The target is a YlmC/YmxH family sporulation protein from Eubacteriales, possibly one domain of it: MNISMEQLRYKEVVSLADGTRFGYVGDLEVDTDLGQVTALIIPGRPRLLGLLGREPDRTIPWSAVRRFGEDIVLADLPGQRGD

The starting binder is an antibody Fv: VH: QVQLQESGPGLVKPSETLSLTCTVSGGSISGSYYDWGWIRQPPGKGLEWIGSISIPGFTNYNPSLKSRVTISVDTSKNQFSLKMNSMTAADTAVYYCAREDIEKRSGPDAKILIYFAYWGQGTLVTVSS VL: QSALTQPPSVSGAPGQRVAISCTGSSANISLGFAVHWYQQLPRTAPKLLIYGTNNRQSGVPDRFSGSQSGTSASLVITGLQPEDEADYFCQSLDFSTGAEVFGTGTKVTVL

The site spans the target strands bearing Glu12, Val14, Arg66 to Phe68, Ile72 and Leu74, with neighbouring loops and helices. Binder residues are marked HC (heavy chain) or LC (light chain) and numbered sequentially along each chain; unmarked residues belong to the target. Initially, HC Asp35, HC Glu100 and LC Glu100 form salt bridges with Arg67, while CDR-H2 lies against Phe68 and CDR-H3 covers Val14, Ile72 and Leu74. All structures and binding changes are computed, not measured. Each mutant is built on and compared with the template, the best design so far.

Following substitution of valine for HC Ile102 and phenylalanine for HC Lys104, the complex shows greatly impaired predicted binding. In the template, these CDR-H3 residues respectively rest on Arg67 and bond to Glu12, Tyr24 and the Asp71 backbone. Phenylalanine cannot supply the lysine's charge, but the mutant has no reliable placement, and the two effects cannot be separated.

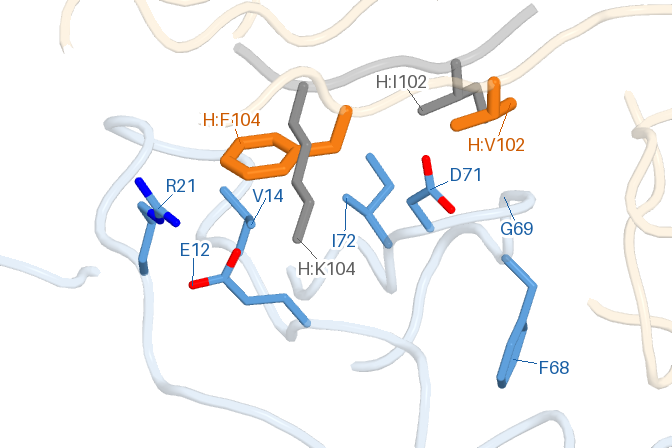
HC Phe104 and HC Val102 near Glu12, Arg21 and Ile72, with old side chains gray, new ones orange and target residues blue. Throughout, dashed lines are the polar contacts of just the one model drawn; a bond that most other predictions lack is treated as absent in the text.

What is modelled next is phenylalanine in place of HC Ser54, alanine in place of HC Pro56, valine in place of HC Ile102 and isoleucine in place of LC Leu31, which appears to impair binding severely. No dependable structure emerges. The CDR-H2 substitutions remove a hydroxyl bonded to the Phe68 backbone and a ring lying against that residue, although the shortened HC 102 is also a suspect.

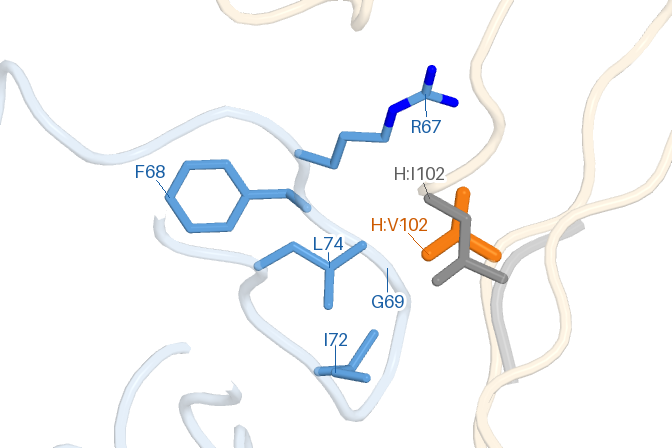
Valine in place of HC Ile102, near Arg67, Gly69 and Leu74.

Carrying tryptophan in place of HC Ile112 and aspartate in place of LC Glu100, the Fv is probably a weaker binder than the template. Its position is uncertain. Tryptophan may be too bulky where isoleucine fits against Val14, Ile72 and Leu74, and aspartate may fall short of Arg67.

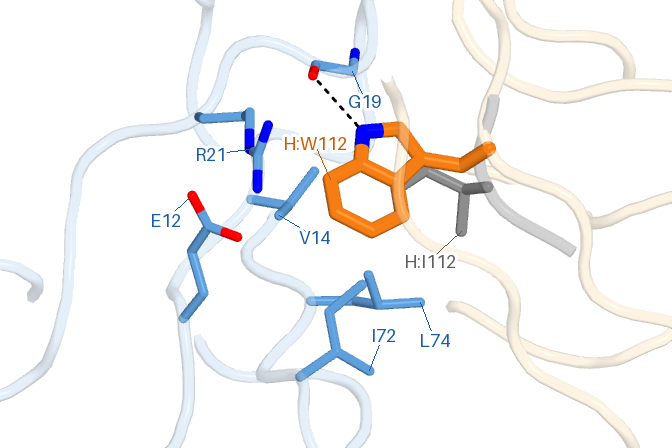
Tryptophan in place of HC Ile112, near Val14, Ile72 and Leu74.

Engineered into the template, valine in place of HC Ile55 and arginine in place of HC Lys104 are predicted to loosen binding. The isoleucine had touched Met1, and the lysine had paired with Glu12. Both substitutions conserve chemical character, so size or shape may matter, but no trustworthy complex is available to show how.

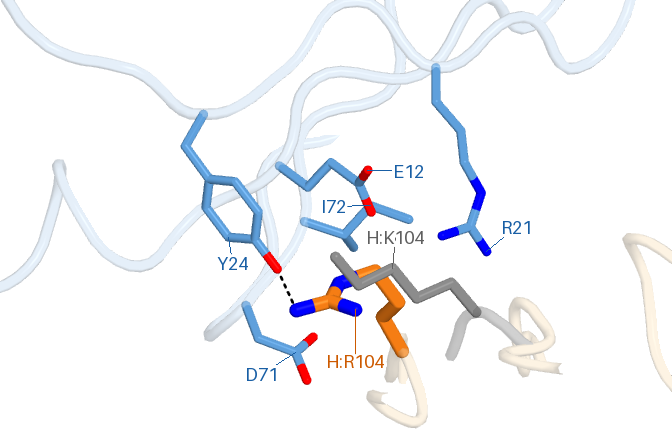
Arginine in place of HC Lys104, near Glu12, Tyr24 and Asp71.

With glutamine in place of HC Tyr33 and histidine in place of HC Asp35, predicted binding falls sharply. The tyrosine had bonded to Gln7 and lain across Lys11, Gly69 and Glu70, while the aspartate had paired with Arg67. Losing the ring or the charge could explain why this CDR-H1 mutant finds no settled position.

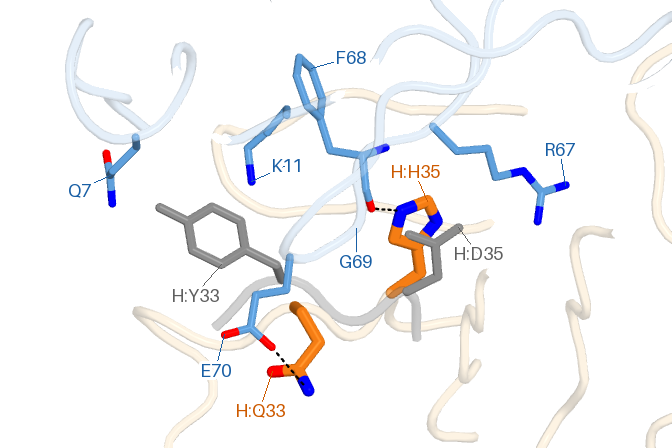
HC Gln33 and HC His35, near Gln7, Lys11, Arg67 and Glu70.

Modelling threonine in place of HC Asn60 and isoleucine in place of LC Phe95 leaves binding essentially unaffected. The asparagine's hydrogen bond to the Arg66 backbone disappears, with threonine only grazing Arg66 and Arg67. Meanwhile, LC Ile95 makes firmer contact with Ala17 and HC Ile102 reaches Leu74, perhaps compensating.

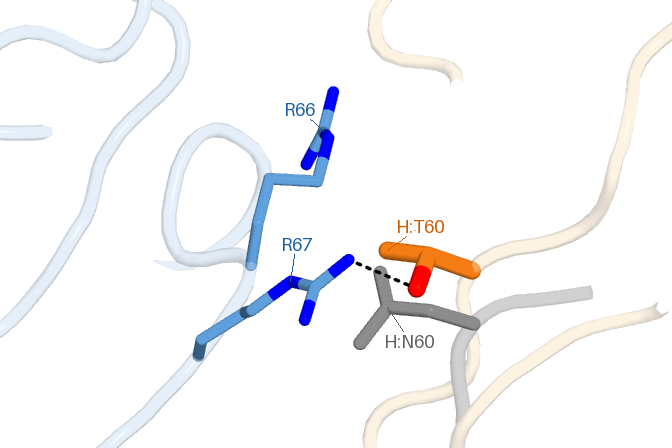
Threonine in place of HC Asn60, near Arg66 and Arg67.

Carrying tyrosine in place of each of HC Asp35, HC Asn60 and LC Leu93, with glutamate in place of HC Ile102, the Fv probably binds far more weakly. The three HC positions had all engaged Arg66 or Arg67. No convincing arrangement results, possibly because a salt bridge and a hydrophobic contact are removed while bulk is added nearby.

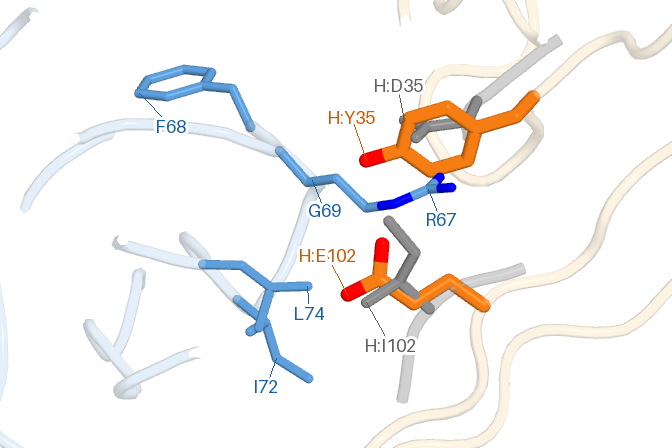
HC Glu102 and HC Tyr35, near Arg67, Phe68 and Gly69.

Introducing tyrosine in place of HC Phe58 and glutamine in place of HC Ser106 is predicted to loosen binding greatly. The serine had no consistent contact, whereas the phenylalanine lay against Trp62, Val65 and Phe68. A hydroxyl may suit this nonpolar patch poorly, though the pairing and the unresolved complex leave that unproven.

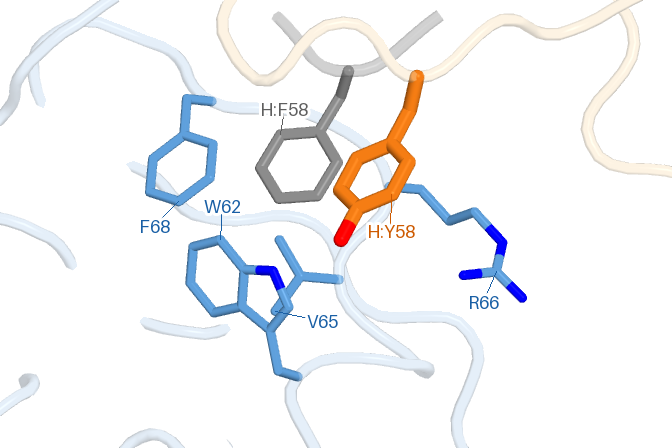
Tyrosine in place of HC Phe58, near Trp62, Val65 and Phe68.

Following introduction of valine in place of HC Pro56 and tyrosine in place of HC Asn60, computed binding is about unchanged. Valine retains the Phe68 contact, and tyrosine bonds to Arg67 instead of the Arg66 backbone. HC Ser54 switches its backbone partner from Phe68 to Arg66, and HC Phe58 leaves Trp62 and Val65, suggesting a rearrangement without net benefit.

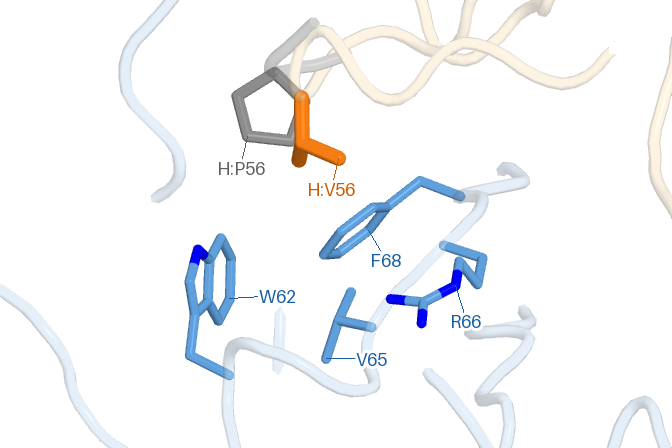
Valine in place of HC Pro56, near Trp62 and Phe68, with the old binder superimposed on the new pose.

Modelled together, arginine in place of HC Glu103 and tyrosine in place of LC Gly32 appear to enhance binding, and this mutant becomes the template. Where glycine only skimmed Asp18, tyrosine lies against Asp18 and Gly19, extending the CDR-L1 footprint. The arginine merely brushes Asp71 and Ile72, but reversing the charge may suit this acidic neighbourhood.

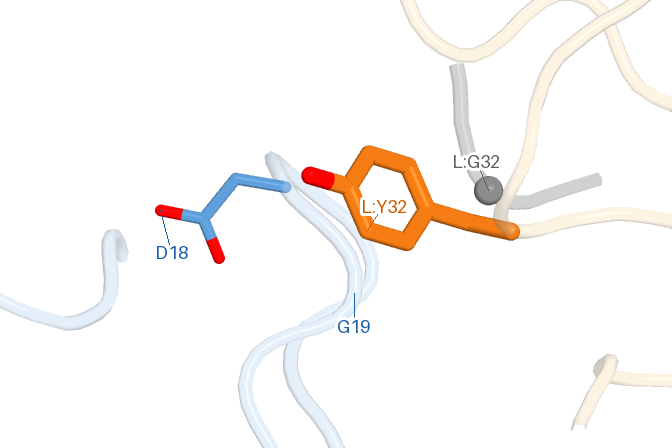
Tyrosine in place of LC Gly32, near Asp18 and Gly19.

Carrying glutamate in place of HC Ser54 and glycine in place of HC Lys104, the Fv is probably weaker than this template. Glutamate keeps the bond to the Phe68 backbone, but HC Asn60 loses Arg66 and Arg67. Glycine retains only a main-chain bond to Asp71, and giving up the lysine's links to Glu12 and Tyr24 plausibly contributes.

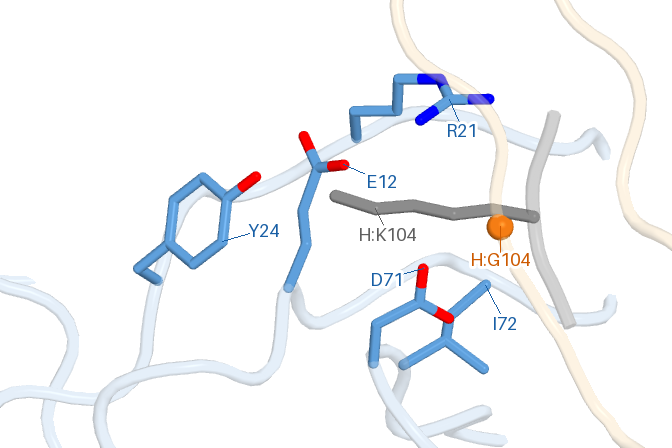
Glycine in place of HC Lys104, near Glu12, Tyr24 and Asp71.

Engineered into the template, threonine in place of HC Ser30, leucine in place of both HC Ser54 and HC Ile112, and serine in place of LC Leu93 greatly loosen predicted binding. No credible complex forms. HC Ser30 and LC Leu93 were marginal contacts, so suspicion falls on the lost hydroxyl beside Phe68 and the altered branching against Val14, Ile72 and Leu74.

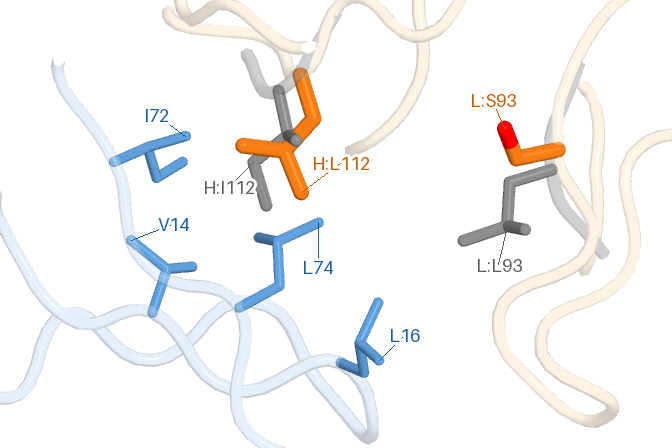
HC Leu112 and LC Ser93, near Val14, Leu16, Ile72 and Leu74.

With isoleucine in place of HC Phe58 and lysine in place of LC Gly98, the complex shows improved predicted binding, and both are carried forward. Isoleucine keeps the contacts with Trp62, Val65, Arg66 and Phe68, so an aromatic ring seems unnecessary. The CDR-L3 lysine lies along Leu16 and forms a salt bridge with Asp76 where glycine offered no stable contact, making it the likelier contributor.

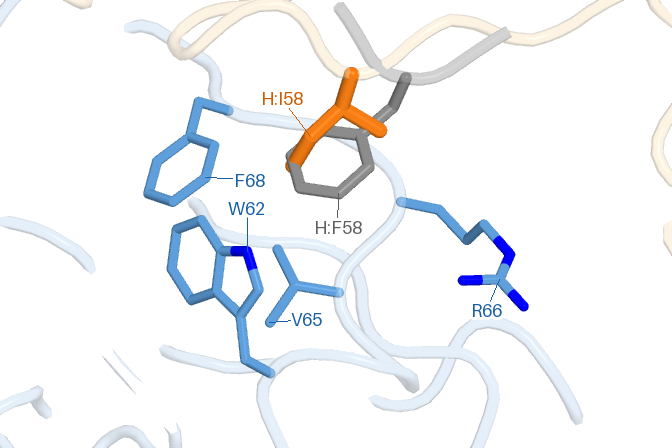
Isoleucine in place of HC Phe58, near Trp62, Val65 and Phe68.

Modelling leucine in place of HC Tyr34 and HC Ile112, valine in place of HC Ile58 and phenylalanine in place of HC Ile102 suggests severely impaired binding. The tyrosine was peripheral, but the isoleucines all occupied hydrophobic surfaces, with HC Ile102 fitted among Arg67, Gly69, Ile72 and Leu74. The mutant cannot be placed reliably, which hints that hydrophobicity without matching shape is insufficient.

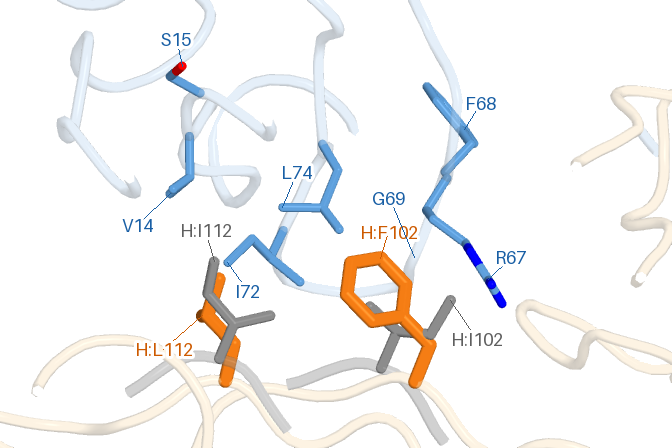
HC Phe102 and HC Leu112, near Val14, Arg67, Ile72 and Leu74.

Carrying asparagine in place of HC Tyr33 and arginine in place of HC Ser106, the Fv is probably a stronger binder, and it becomes the template. In this background the tyrosine had contributed only a main-chain bond to Glu70. Asparagine preserves it, rests against Glu70 and bonds to Lys11, a plausible source of the gain. The arginine, like the serine, has no persistent partner.

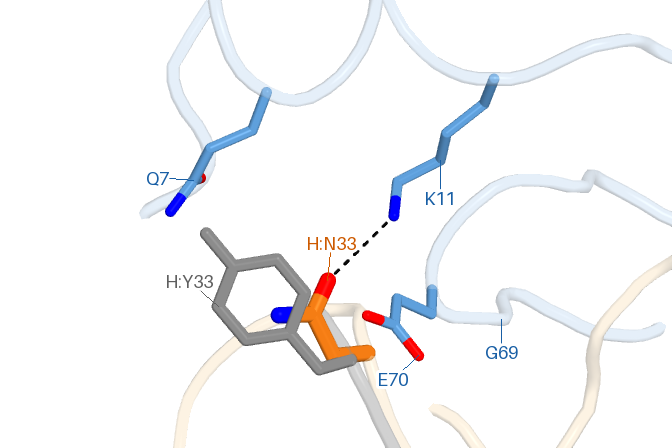
Asparagine in place of HC Tyr33, near Lys11 and Glu70.

Introducing asparagine in place of HC Ser32 and proline in place of HC Ile58 loosens predicted binding. Asparagine keeps the serine's bonds to Lys11 and gains Gln7 while leaving Ile3. Proline loses Trp62, and HC Ile55 withdraws from Trp62 and Phe68. Although HC Pro56 picks up Ile3 and Phe68, the reshaped CDR-H2 may cover this patch less well.

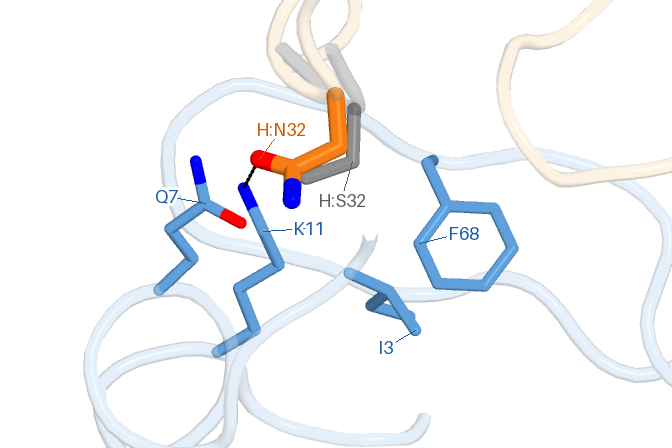
Asparagine in place of HC Ser32, near Gln7, Lys11 and Phe68.

Following introduction of threonine in place of HC Asn60, phenylalanine in place of HC Lys104 and LC Leu93, and isoleucine in place of LC Phe95, predicted binding improves, giving a new template. Threonine trades the Arg66 backbone bond for one to Arg67, while the LC positions remain marginal. HC Phe104 spreads over Glu12, Val14, Arg21 and Ile72, and HC Arg106 takes over the salt bridge with Glu12. That handover may explain why phenylalanine is accepted here, since the earlier mutant containing it lacked this arginine, although it also carried HC Val102.

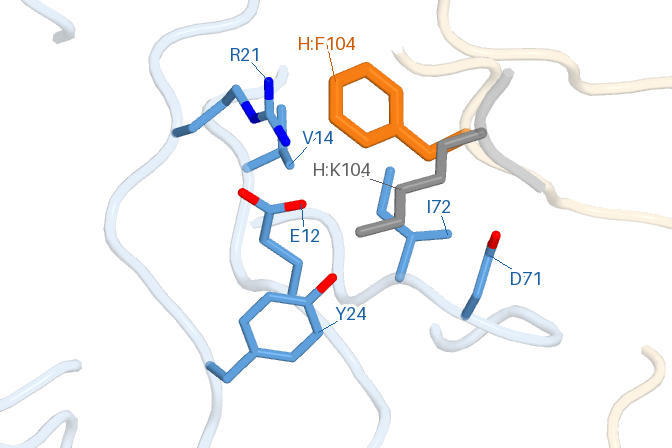
Phenylalanine in place of HC Lys104, near Glu12, Val14, Arg21 and Ile72.

Modelled together, tyrosine in place of HC Ile102, histidine in place of HC Arg103, leucine in place of LC Phe33 and glutamate in place of LC Lys98 appear to impair binding severely. Tyrosine bonds to Arg67 but forfeits the main-chain bond to Glu70, and histidine loses the salt bridge that the arginine had by now formed with Glu70. Leucine no longer holds Leu16, and glutamate turns attraction to Asp76 into likely repulsion. CDR-H2 also sheds contacts with Trp62 and Phe68.

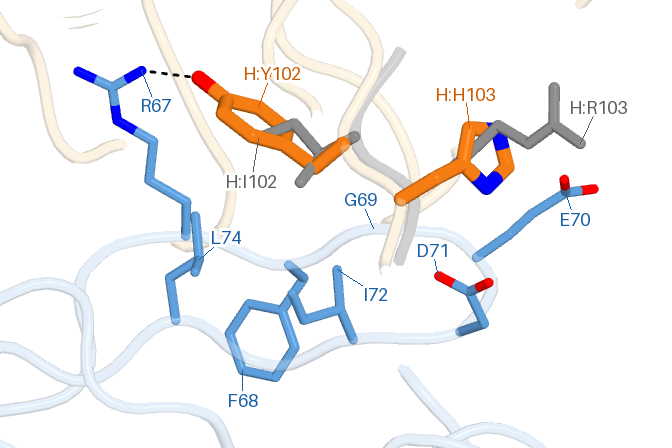
HC Tyr102 and HC His103, near Arg67, Glu70 and Asp71.

The best design is therefore the template that introduced HC Phe104 alongside HC Arg106, which has a confidently modelled interface and is predicted to bind far better than the starting Fv: VH: QVQLQESGPGLVKPSETLSLTCTVSGGSISGSNYDWGWIRQPPGKGLEWIGSISIPGITTYNPSLKSRVTISVDTSKNQFSLKMNSMTAADTAVYYCAREDIRFRRGPDAKILIYFAYWGQGTLVTVSS VL: QSALTQPPSVSGAPGQRVAISCTGSSANISLYFAVHWYQQLPRTAPKLLIYGTNNRQSGVPDRFSGSQSGTSASLVITGLQPEDEADYFCQSFDISTKAEVFGTGTKVTVL

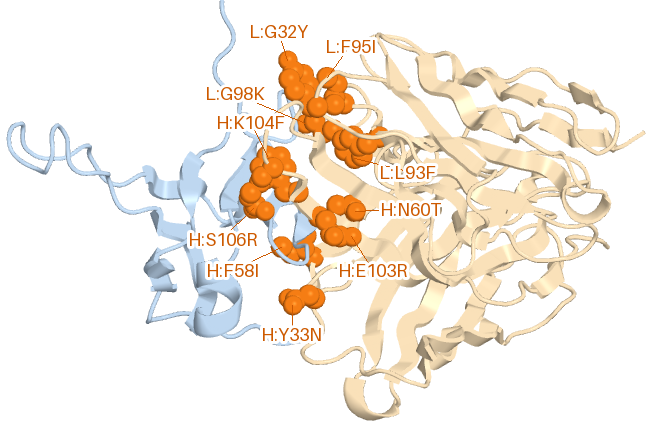
The final complex, with the target pale blue, the binder pale orange and side chains differing from the start as orange spheres.

For this target, the predictions favor acidic partners for Arg67 at HC 100 and LC 100, and basic residues facing its carboxylates: HC Arg103 for Glu70, HC Arg106 for Glu12 and Asp71, and LC Lys98 for Asp76. They favor isoleucine at HC 102 and HC 112, a nonpolar residue at HC 58 that reaches Trp62, and small polar groups at HC 33, HC 54 and HC 60. Aromatic rings suit LC 32, LC 33 and, when another residue pairs with Glu12, HC 104. Reshaping HC 102 or HC 112, placing tyrosine or proline at HC 58, and facing Asp76 with an acid appear best avoided, although every substitution was assessed in combination and these individual preferences remain inferences.